The target is a hydrogenase maturation factor from the Terrabacteria group.

Target sequence: MCLGIPARIISERNDNDMAQVDILGVTRWVSLHMVPNAKVGDHVLVHAGFALEVISEEFARETLDLLREGGLIEDEAGELQAEPAS

Starting nanobody, numbered sequentially along the chain: QVQLQESGGGLVQAGGSLRLSCAASGRTSGVHPMGWFRQAPGKEREFVATIILSVGRAYYTDSVKGRFTISRDNAKNTVYLQMNSLKPDDTAVYYCAAFASDGDYYSPEGVKIYWGQGTQVTVSS

A model of the two together, with the target as the first chain:
Amino acid sequence: MCLGIPARIISERNDNDMAQVDILGVTRWVSLHMVPNAKVGDHVLVHAGFALEVISEEFARETLDLLREGGLIEDEAGELQAEPAS
Amino acid sequence: QVQLQESGGGLVQAGGSLRLSCAASGRTSGVHPMGWFRQAPGKEREFVATIILSVGRAYYTDSVKGRFTISRDNAKNTVYLQMNSLKPDDTAVYYCAAFASDGDYYSPEGVKIYWGQGTQVTVSS
Repeated sequence: MCLGIPARIISERNDNDMAQVDILGVTRWVSLHMVPNAKVGDHVLVHAGFALEVISEEFARETLDLLREGGLIEDEAGELQAEPAS
Repeated sequence: QVQLQESGGGLVQAGGSLRLSCAASGRTSGVHPMGWFRQAPGKEREFVATIILSVGRAYYTDSVKGRFTISRDNAKNTVYLQMNSLKPDDTAVYYCAAFASDGDYYSPEGVKIYWGQGTQVTVSS
């Protein structure tokens, strides 16, 4: 069960600790309040618009490969869902 | 709008314990994580702990791991912070936070953070 989806931080945090990330090729805003040490270029797990933890690039790649292999999409707001069977 | 009411702060000797509570009310359906931040005099507000309400998974800052435990009671819309083995460095105002999203991730305003008024924790040596 995947709690979050890997993303890469691509902007500096603003005054409200929000930053843009690249998640599955799409740019989105996420909160970095829970990851105070995260910097541009770091990978994070994202759930419902919130970065939960910093992860390694290797873990991010492996996790994304598993999500793609399983046909899943992100839960909630860019939501991971099983692709429908045809 | 979400309102947060903290309780449980106080004065305690080093090595002691306190349990903070935070009850959420109002439009809570969009609240996903709740957690605790703290601010000591002259310092920036820092993250302490958060819990994902739907699944109960918790995240902690390194300085409190093993000593603090965040938990939830979804029936009461309440989260708790059990603080054990308290140190003078834990002295701060502790703020409850609720994180809500309206699903608009294309602007920085699509994520809202609601803060409580804070509760003082003082740990004497």

All structures and outcomes here are computed by a structural model and have not been verified by measurement.

Problem: What happens on changing the binder's valine 111 to isoleucine, in CDR3?

Solution: Predicted affinity is essentially unchanged, so the starting design remains the reference, the design to beat. Val111 lies against the target's Met18 and Phe50. The longer isoleucine keeps Met18 but trades Phe50 for Val30 and Gly49, apparently an even exchange.

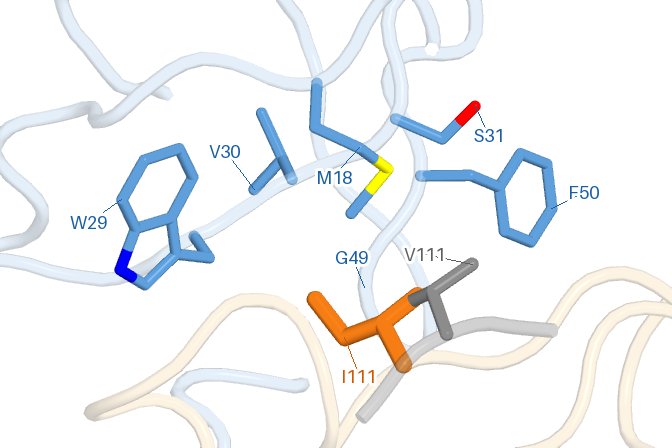
Valine 111 to isoleucine near the target's Met18, Val30, Gly49 and Phe50, with the old side chain gray, the new one orange and target residues blue. In every panel, a dashed line is a polar contact in that particular model; only those that persist from model to model count as bonds in the text.

Problem: How does arginine 57 to phenylalanine, in CDR2, affect the binder?

Solution: The candidate is a comparable predicted binder, and the reference stays. Arg57 rests on the target's Leu3. An aromatic ring could also suit a leucine neighbor, but the modelled pose is too uncertain to show whether it does.

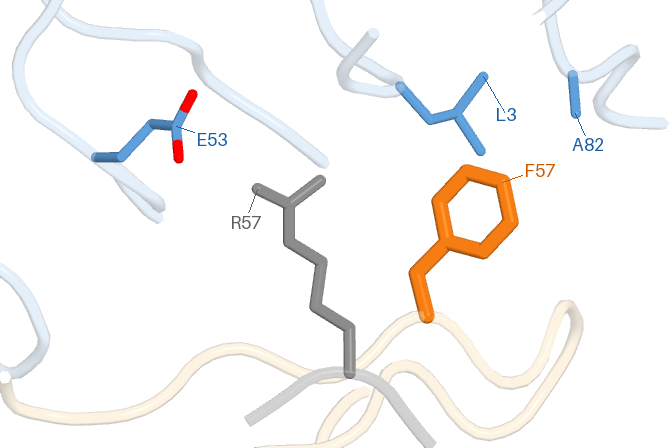
Arginine 57 to phenylalanine, with the target's Leu3, Glu53 and Ala82.

Problem: What follows from tyrosine 59 to phenylalanine, also in CDR2?

Solution: Predicted affinity holds level, and the replacement is not kept. Tyr59 sits against the target's Leu3 and Leu52. Phenylalanine retains the ring without the hydroxyl, which suggests the hydroxyl adds little, although the candidate's pose is unreliable.

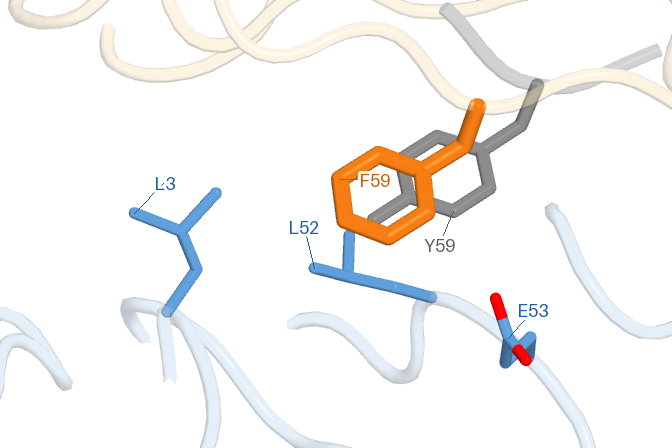
Tyrosine 59 to phenylalanine beside the target's Leu3, Leu52 and Glu53.

Problem: How does the binder respond to tyrosine 105 to arginine, in CDR3?

Solution: There is no clear change in predicted affinity, so tyrosine stays. Tyr105 contacts the target's Arg28, Ala48 and Gly49, and its backbone hydrogen-bonds to the backbone of Trp29. Arginine is long and has a flat tip, so it might cover similar ground, but the model cannot place it with confidence.

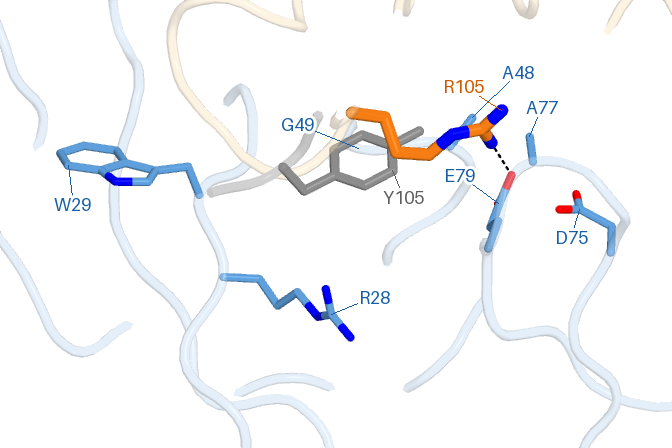
Tyrosine 105 to arginine, with target residues including Arg28, Trp29, Ala48 and Gly49.

Problem: What is the effect of isoleucine 52 to threonine, in CDR2?

Solution: Predicted affinity decreases, and the reference is retained. Ile52 nestles against the target's His47 and Leu52. Threonine is shorter and more polar, so it probably covers this patch less well, though its pose is uncertain.

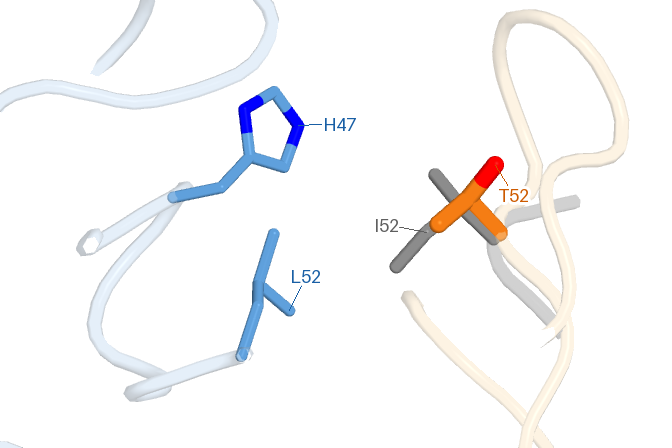
Isoleucine 52 to threonine, laid onto the earlier design's pose, with the target's His47 and Leu52.

Problem: How does tyrosine 106 to histidine, in CDR3, fare?

Solution: It is about as good a predicted binder as the reference and is not adopted. Tyr106 only grazes the target's Val26, Thr27 and Trp29. His106 has a backbone hydrogen bond to Trp29, and the binder's Tyr105 gains contact with the target's Glu76, but these additions bring no evident benefit.

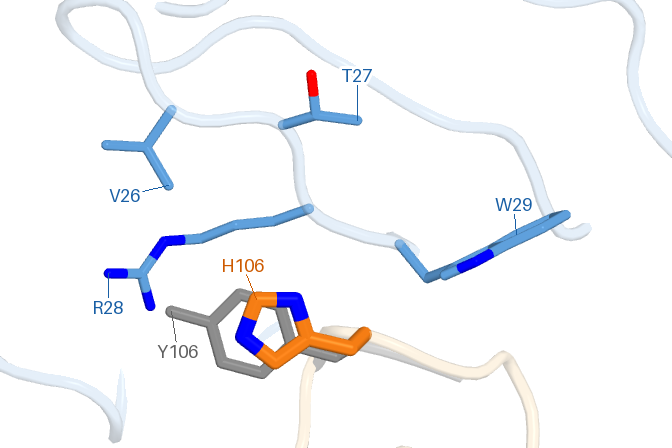
Tyrosine 106 to histidine near the target's Val26, Thr27, Arg28 and Trp29.

Problem: What comes of valine 55 to threonine, in CDR2?

Solution: The result is a poorer predicted binder, so valine stays. Val55 just brushes the target's Leu3. Threonine has nearly the same shape but swaps a methyl for a hydroxyl, which may be unwelcome beside a leucine. With so light a contact and no dependable new pose, that explanation is tentative.

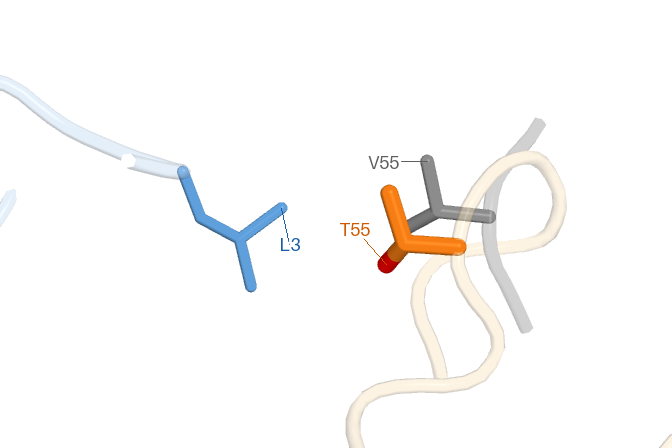
Valine 55 to threonine next to the target's Leu3.

Problem: What does isoleucine 52 to histidine do in CDR2?

Solution: Predicted affinity falls, and the candidate is dropped. Isoleucine offers the target's His47 and Leu52 a branched hydrocarbon surface, whereas histidine brings a flat, polar ring that the model cannot position reliably. Together with the threonine result, this suggests that the site prefers a nonpolar side chain.

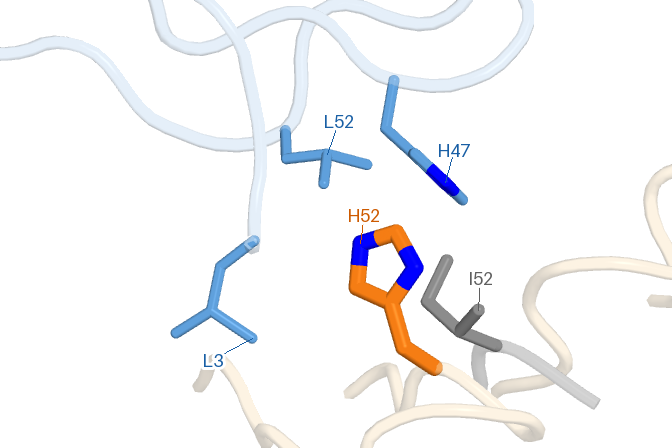
Isoleucine 52 to histidine among the target's Leu3, His47 and Leu52.

Problem: How does proline 33 to leucine, in CDR1, change the binder?

Solution: The candidate is a far better predicted binder and becomes the reference. Pro33 touches the target's Met34 and Phe50, and leucine keeps these while extending to His47 and Leu52. Its greater reach probably fills this largely hydrophobic patch more completely. Elsewhere, the binder's Ser101 gains a hydrogen bond to the backbone of the target's Ala48, and the binder's Tyr106 settles against the target's Arg28.

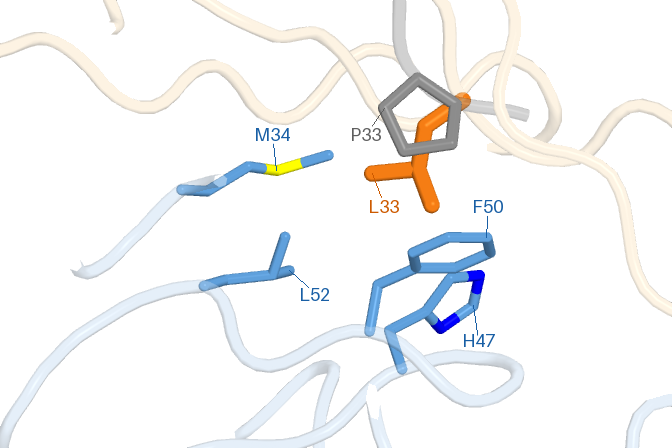
Proline 33 to leucine, with the target's Met34, His47, Phe50 and Leu52.

Problem: What results from threonine 50 to isoleucine, in CDR2?

Solution: Predicted affinity decreases, so the Leu33 design remains the reference. Both side chains meet the target's Met34. With isoleucine, however, the binder's Leu33 loses its own contact with Met34, while Pro108 gains one with the target's Met18. Crowding is possible, but these shifts do not clearly account for the decline.

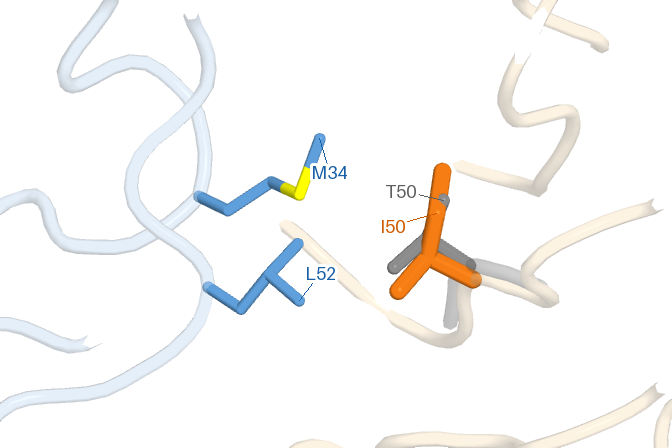
Threonine 50 to isoleucine near the target's Met34 and Leu52.

Problem: What happens with serine 101 to proline, in CDR3?

Solution: This makes a poorer predicted binder and is set aside. Ser101 hydrogen-bonds to the backbone of the target's Ala48, whereas proline holds no lasting contact with the target. The binder's Leu33 also loses touch with Met34. Proline cannot donate a hydrogen bond and restricts the loop's shape, and either could explain the loss.

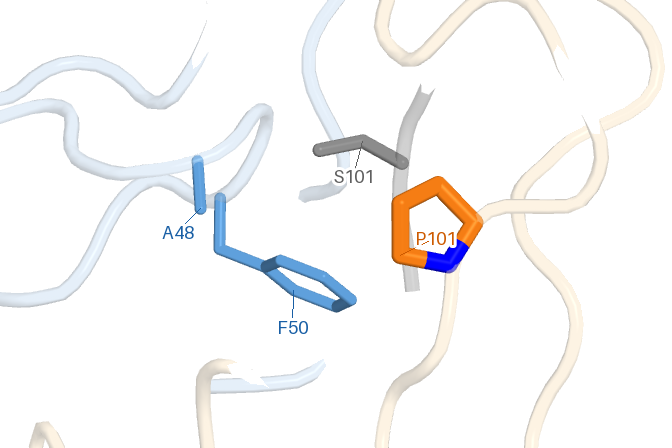
Serine 101 to proline beside the target's Ala48 and Phe50.

Problem: What is the outcome of tyrosine 106 to aspartate, in CDR3?

Solution: Predicted affinity increases, and this candidate, carrying Leu33 and Asp106, is the new reference. Tyr106 leans on the target's Arg28 and has a backbone hydrogen bond to Trp29. Aspartate instead forms a salt bridge with Arg28, a natural pairing of opposite charges. The binder's Pro108 also gains the target's Met18 while Leu33 loses Met34, so the benefit need not come from charge alone.

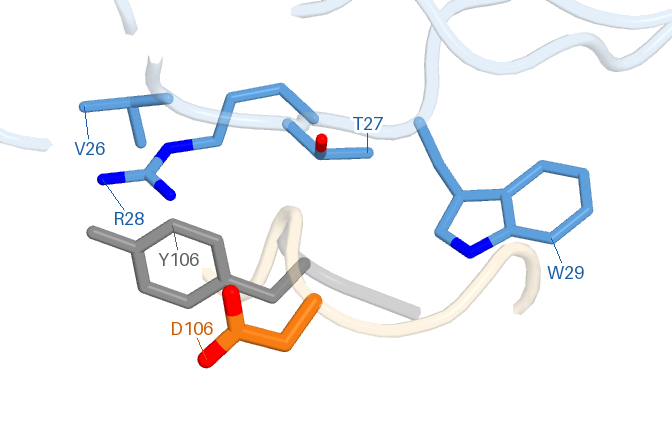
Tyrosine 106 to aspartate, with the target's Val26, Thr27, Arg28 and Trp29.

Problem: How does tyrosine 105 to isoleucine, in CDR3, compare with the reference?

Solution: It is a poorer predicted binder, and tyrosine is kept. Isoleucine preserves the contact with the target's Arg28 and the backbone hydrogen bond with Trp29, but no longer reaches Ala48 or Gly49. A new contact between the binder's His32 and the target's Ala77 apparently does not compensate.

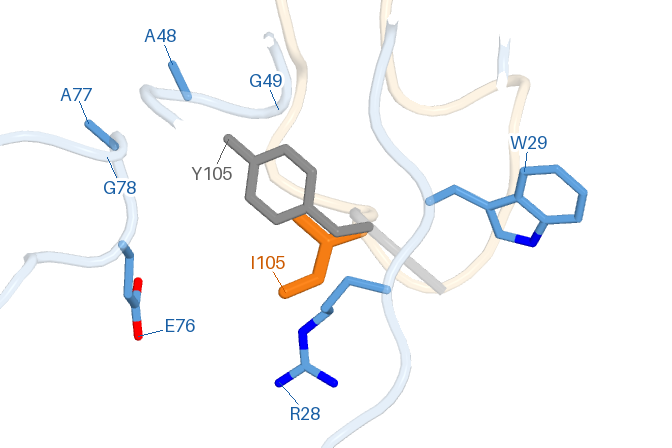
Tyrosine 105 to isoleucine, with target residues including Arg28, Trp29, Ala48 and Gly49.

Problem: And what of tyrosine 105 to histidine?

Solution: Predicted affinity drops, leaving the reference in place. Histidine likewise holds the target's Arg28 and Trp29 while giving up Ala48 and Gly49, and the binder's Leu33 loses the target's Leu52. Reach may matter more here than having a ring, since the long arginine is tolerated in the starting design, albeit in an uncertain pose.

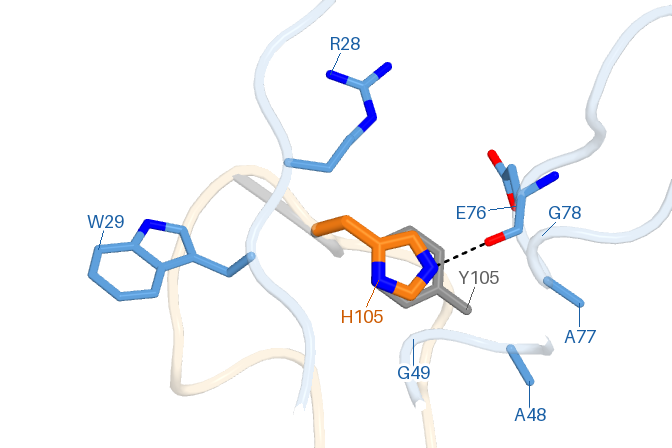
Tyrosine 105 to histidine near the target's Arg28, Trp29, Ala48 and Gly49.

Problem: What follows from aspartate 106 to serine, in CDR3?

Solution: Predicted affinity is about the same, and Asp106 stays. Serine gives up the salt bridge with the target's Arg28 and only skims Trp29. The bridge therefore seems dispensable, and aspartate's advantage over tyrosine may owe something to its smaller size.

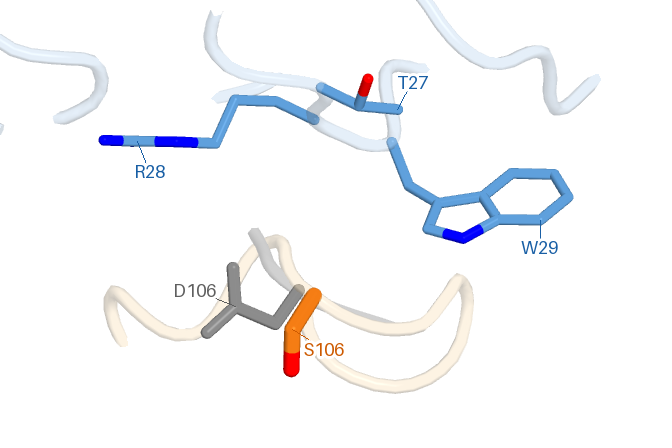
Aspartate 106 to serine beside the target's Thr27, Arg28 and Trp29.

Problem: How does valine 55 to isoleucine, in CDR2, turn out?

Solution: The candidate is an equivalent predicted binder and is not carried forward. In the current reference, Val55 rests against the target's Leu3, and isoleucine does the same. Considering the threonine result as well, nonpolar character seems to count for more here than extra size.

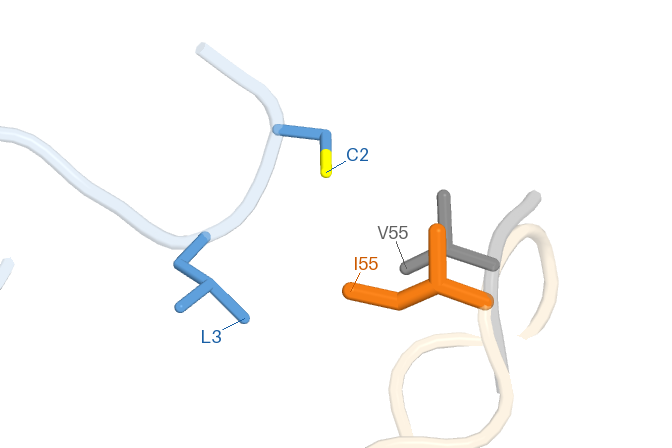
Valine 55 to isoleucine, with the target's Cys2 and Leu3.

Problem: What is the effect of serine 107 to aspartate, in CDR3?

Solution: Predicted affinity hardly moves, so the reference stands. Either residue makes only glancing contact with the target's Trp29. The binder's Asp106 loses its salt bridge with Arg28, and Pro108 loses the target's Met18, again suggesting that the bridge is not essential.

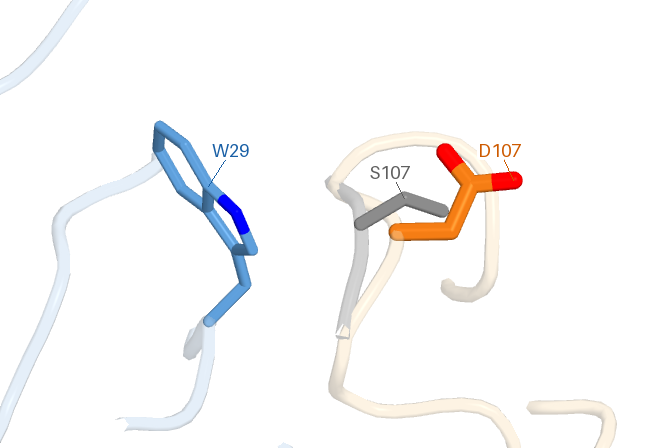
Serine 107 to aspartate near the target's Trp29.

Problem: What does phenylalanine 99 to methionine do in CDR3?

Solution: It yields a better predicted binder, and Met99 joins Leu33 and Asp106 in the reference. Both side chains lie against the target's Met34 and Phe50, so the contacts alone do not explain the gain. Flexible methionine may fit this hydrophobic surface more comfortably than a rigid ring.

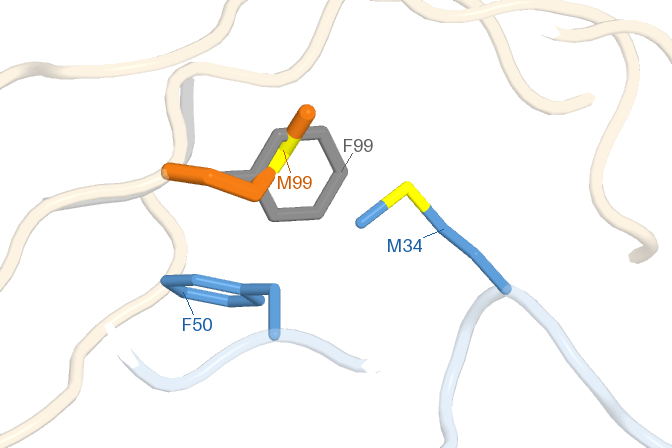
Phenylalanine 99 to methionine, with the target's Met34 and Phe50.

Problem: What comes of leucine 33 to threonine, in CDR1?

Solution: Predicted affinity decreases sharply, and leucine is retained. Leu33 fits against the target's His47, Phe50 and Leu52, while threonine merely brushes His47. The binder's His32 gains contact with Phe50 and a hydrogen bond to the backbone of Ala48, and Ile52 takes up the target's Leu3 as Val55 loses it. These adjustments apparently cannot replace leucine's hydrophobic bulk.

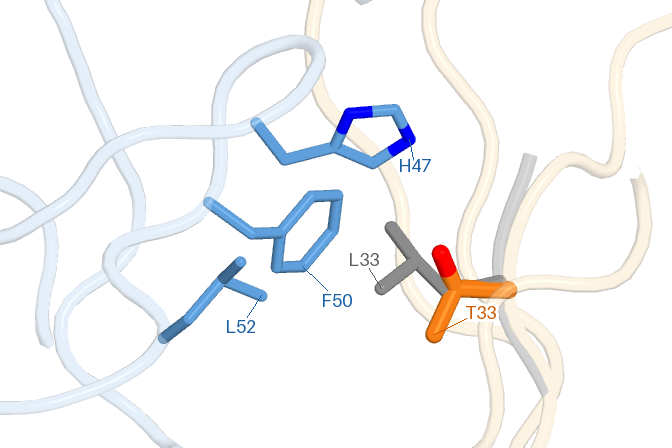
Leucine 33 to threonine among the target's His47, Phe50 and Leu52.

The best design overall combines proline 33 to leucine, tyrosine 106 to aspartate and phenylalanine 99 to methionine. It is a far better predicted binder than the starting nanobody, and its interface is modelled with confidence.

Final sequence: QVQLQESGGGLVQAGGSLRLSCAASGRTSGVHLMGWFRQAPGKEREFVATIILSVGRAYYTDSVKGRFTISRDNAKNTVYLQMNSLKPDDTAVYYCAAMASDGDYDSPEGVKIYWGQGTQVTVSS

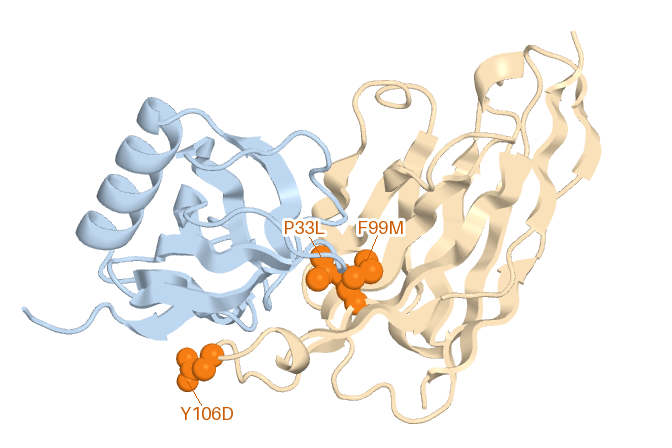
The whole final complex, with the target pale blue, the binder pale orange and the side chains that differ from the start as orange spheres.

Against this target, the predictions favor close nonpolar coverage of the patch formed by Met34, His47, Phe50 and Leu52. In the binder, leucine at 33 matters most, supported by flexible methionine at 99 and isoleucine at 52. Valine or isoleucine suits position 55, beside the target's Leu3. The binder's Phe37, Phe47 and Ile113 add contacts around the target's His33, Met34 and Phe50, though they are untested.

In CDR3, the predictions favor a long side chain at 105, with tyrosine spanning the target's Arg28, Ala48 and Gly49 while its backbone pairs with Trp29. A small polar residue suits 106, with or without a salt bridge. The binder's positions 57, 59, 107 and 111 tolerate the replacements tried but gain nothing from them.

The choices that lower predicted affinity, and are best avoided, are threonine or proline at 33, polar residues at 52 or 55, isoleucine at 50, proline at 101, and shorter side chains such as isoleucine or histidine at 105.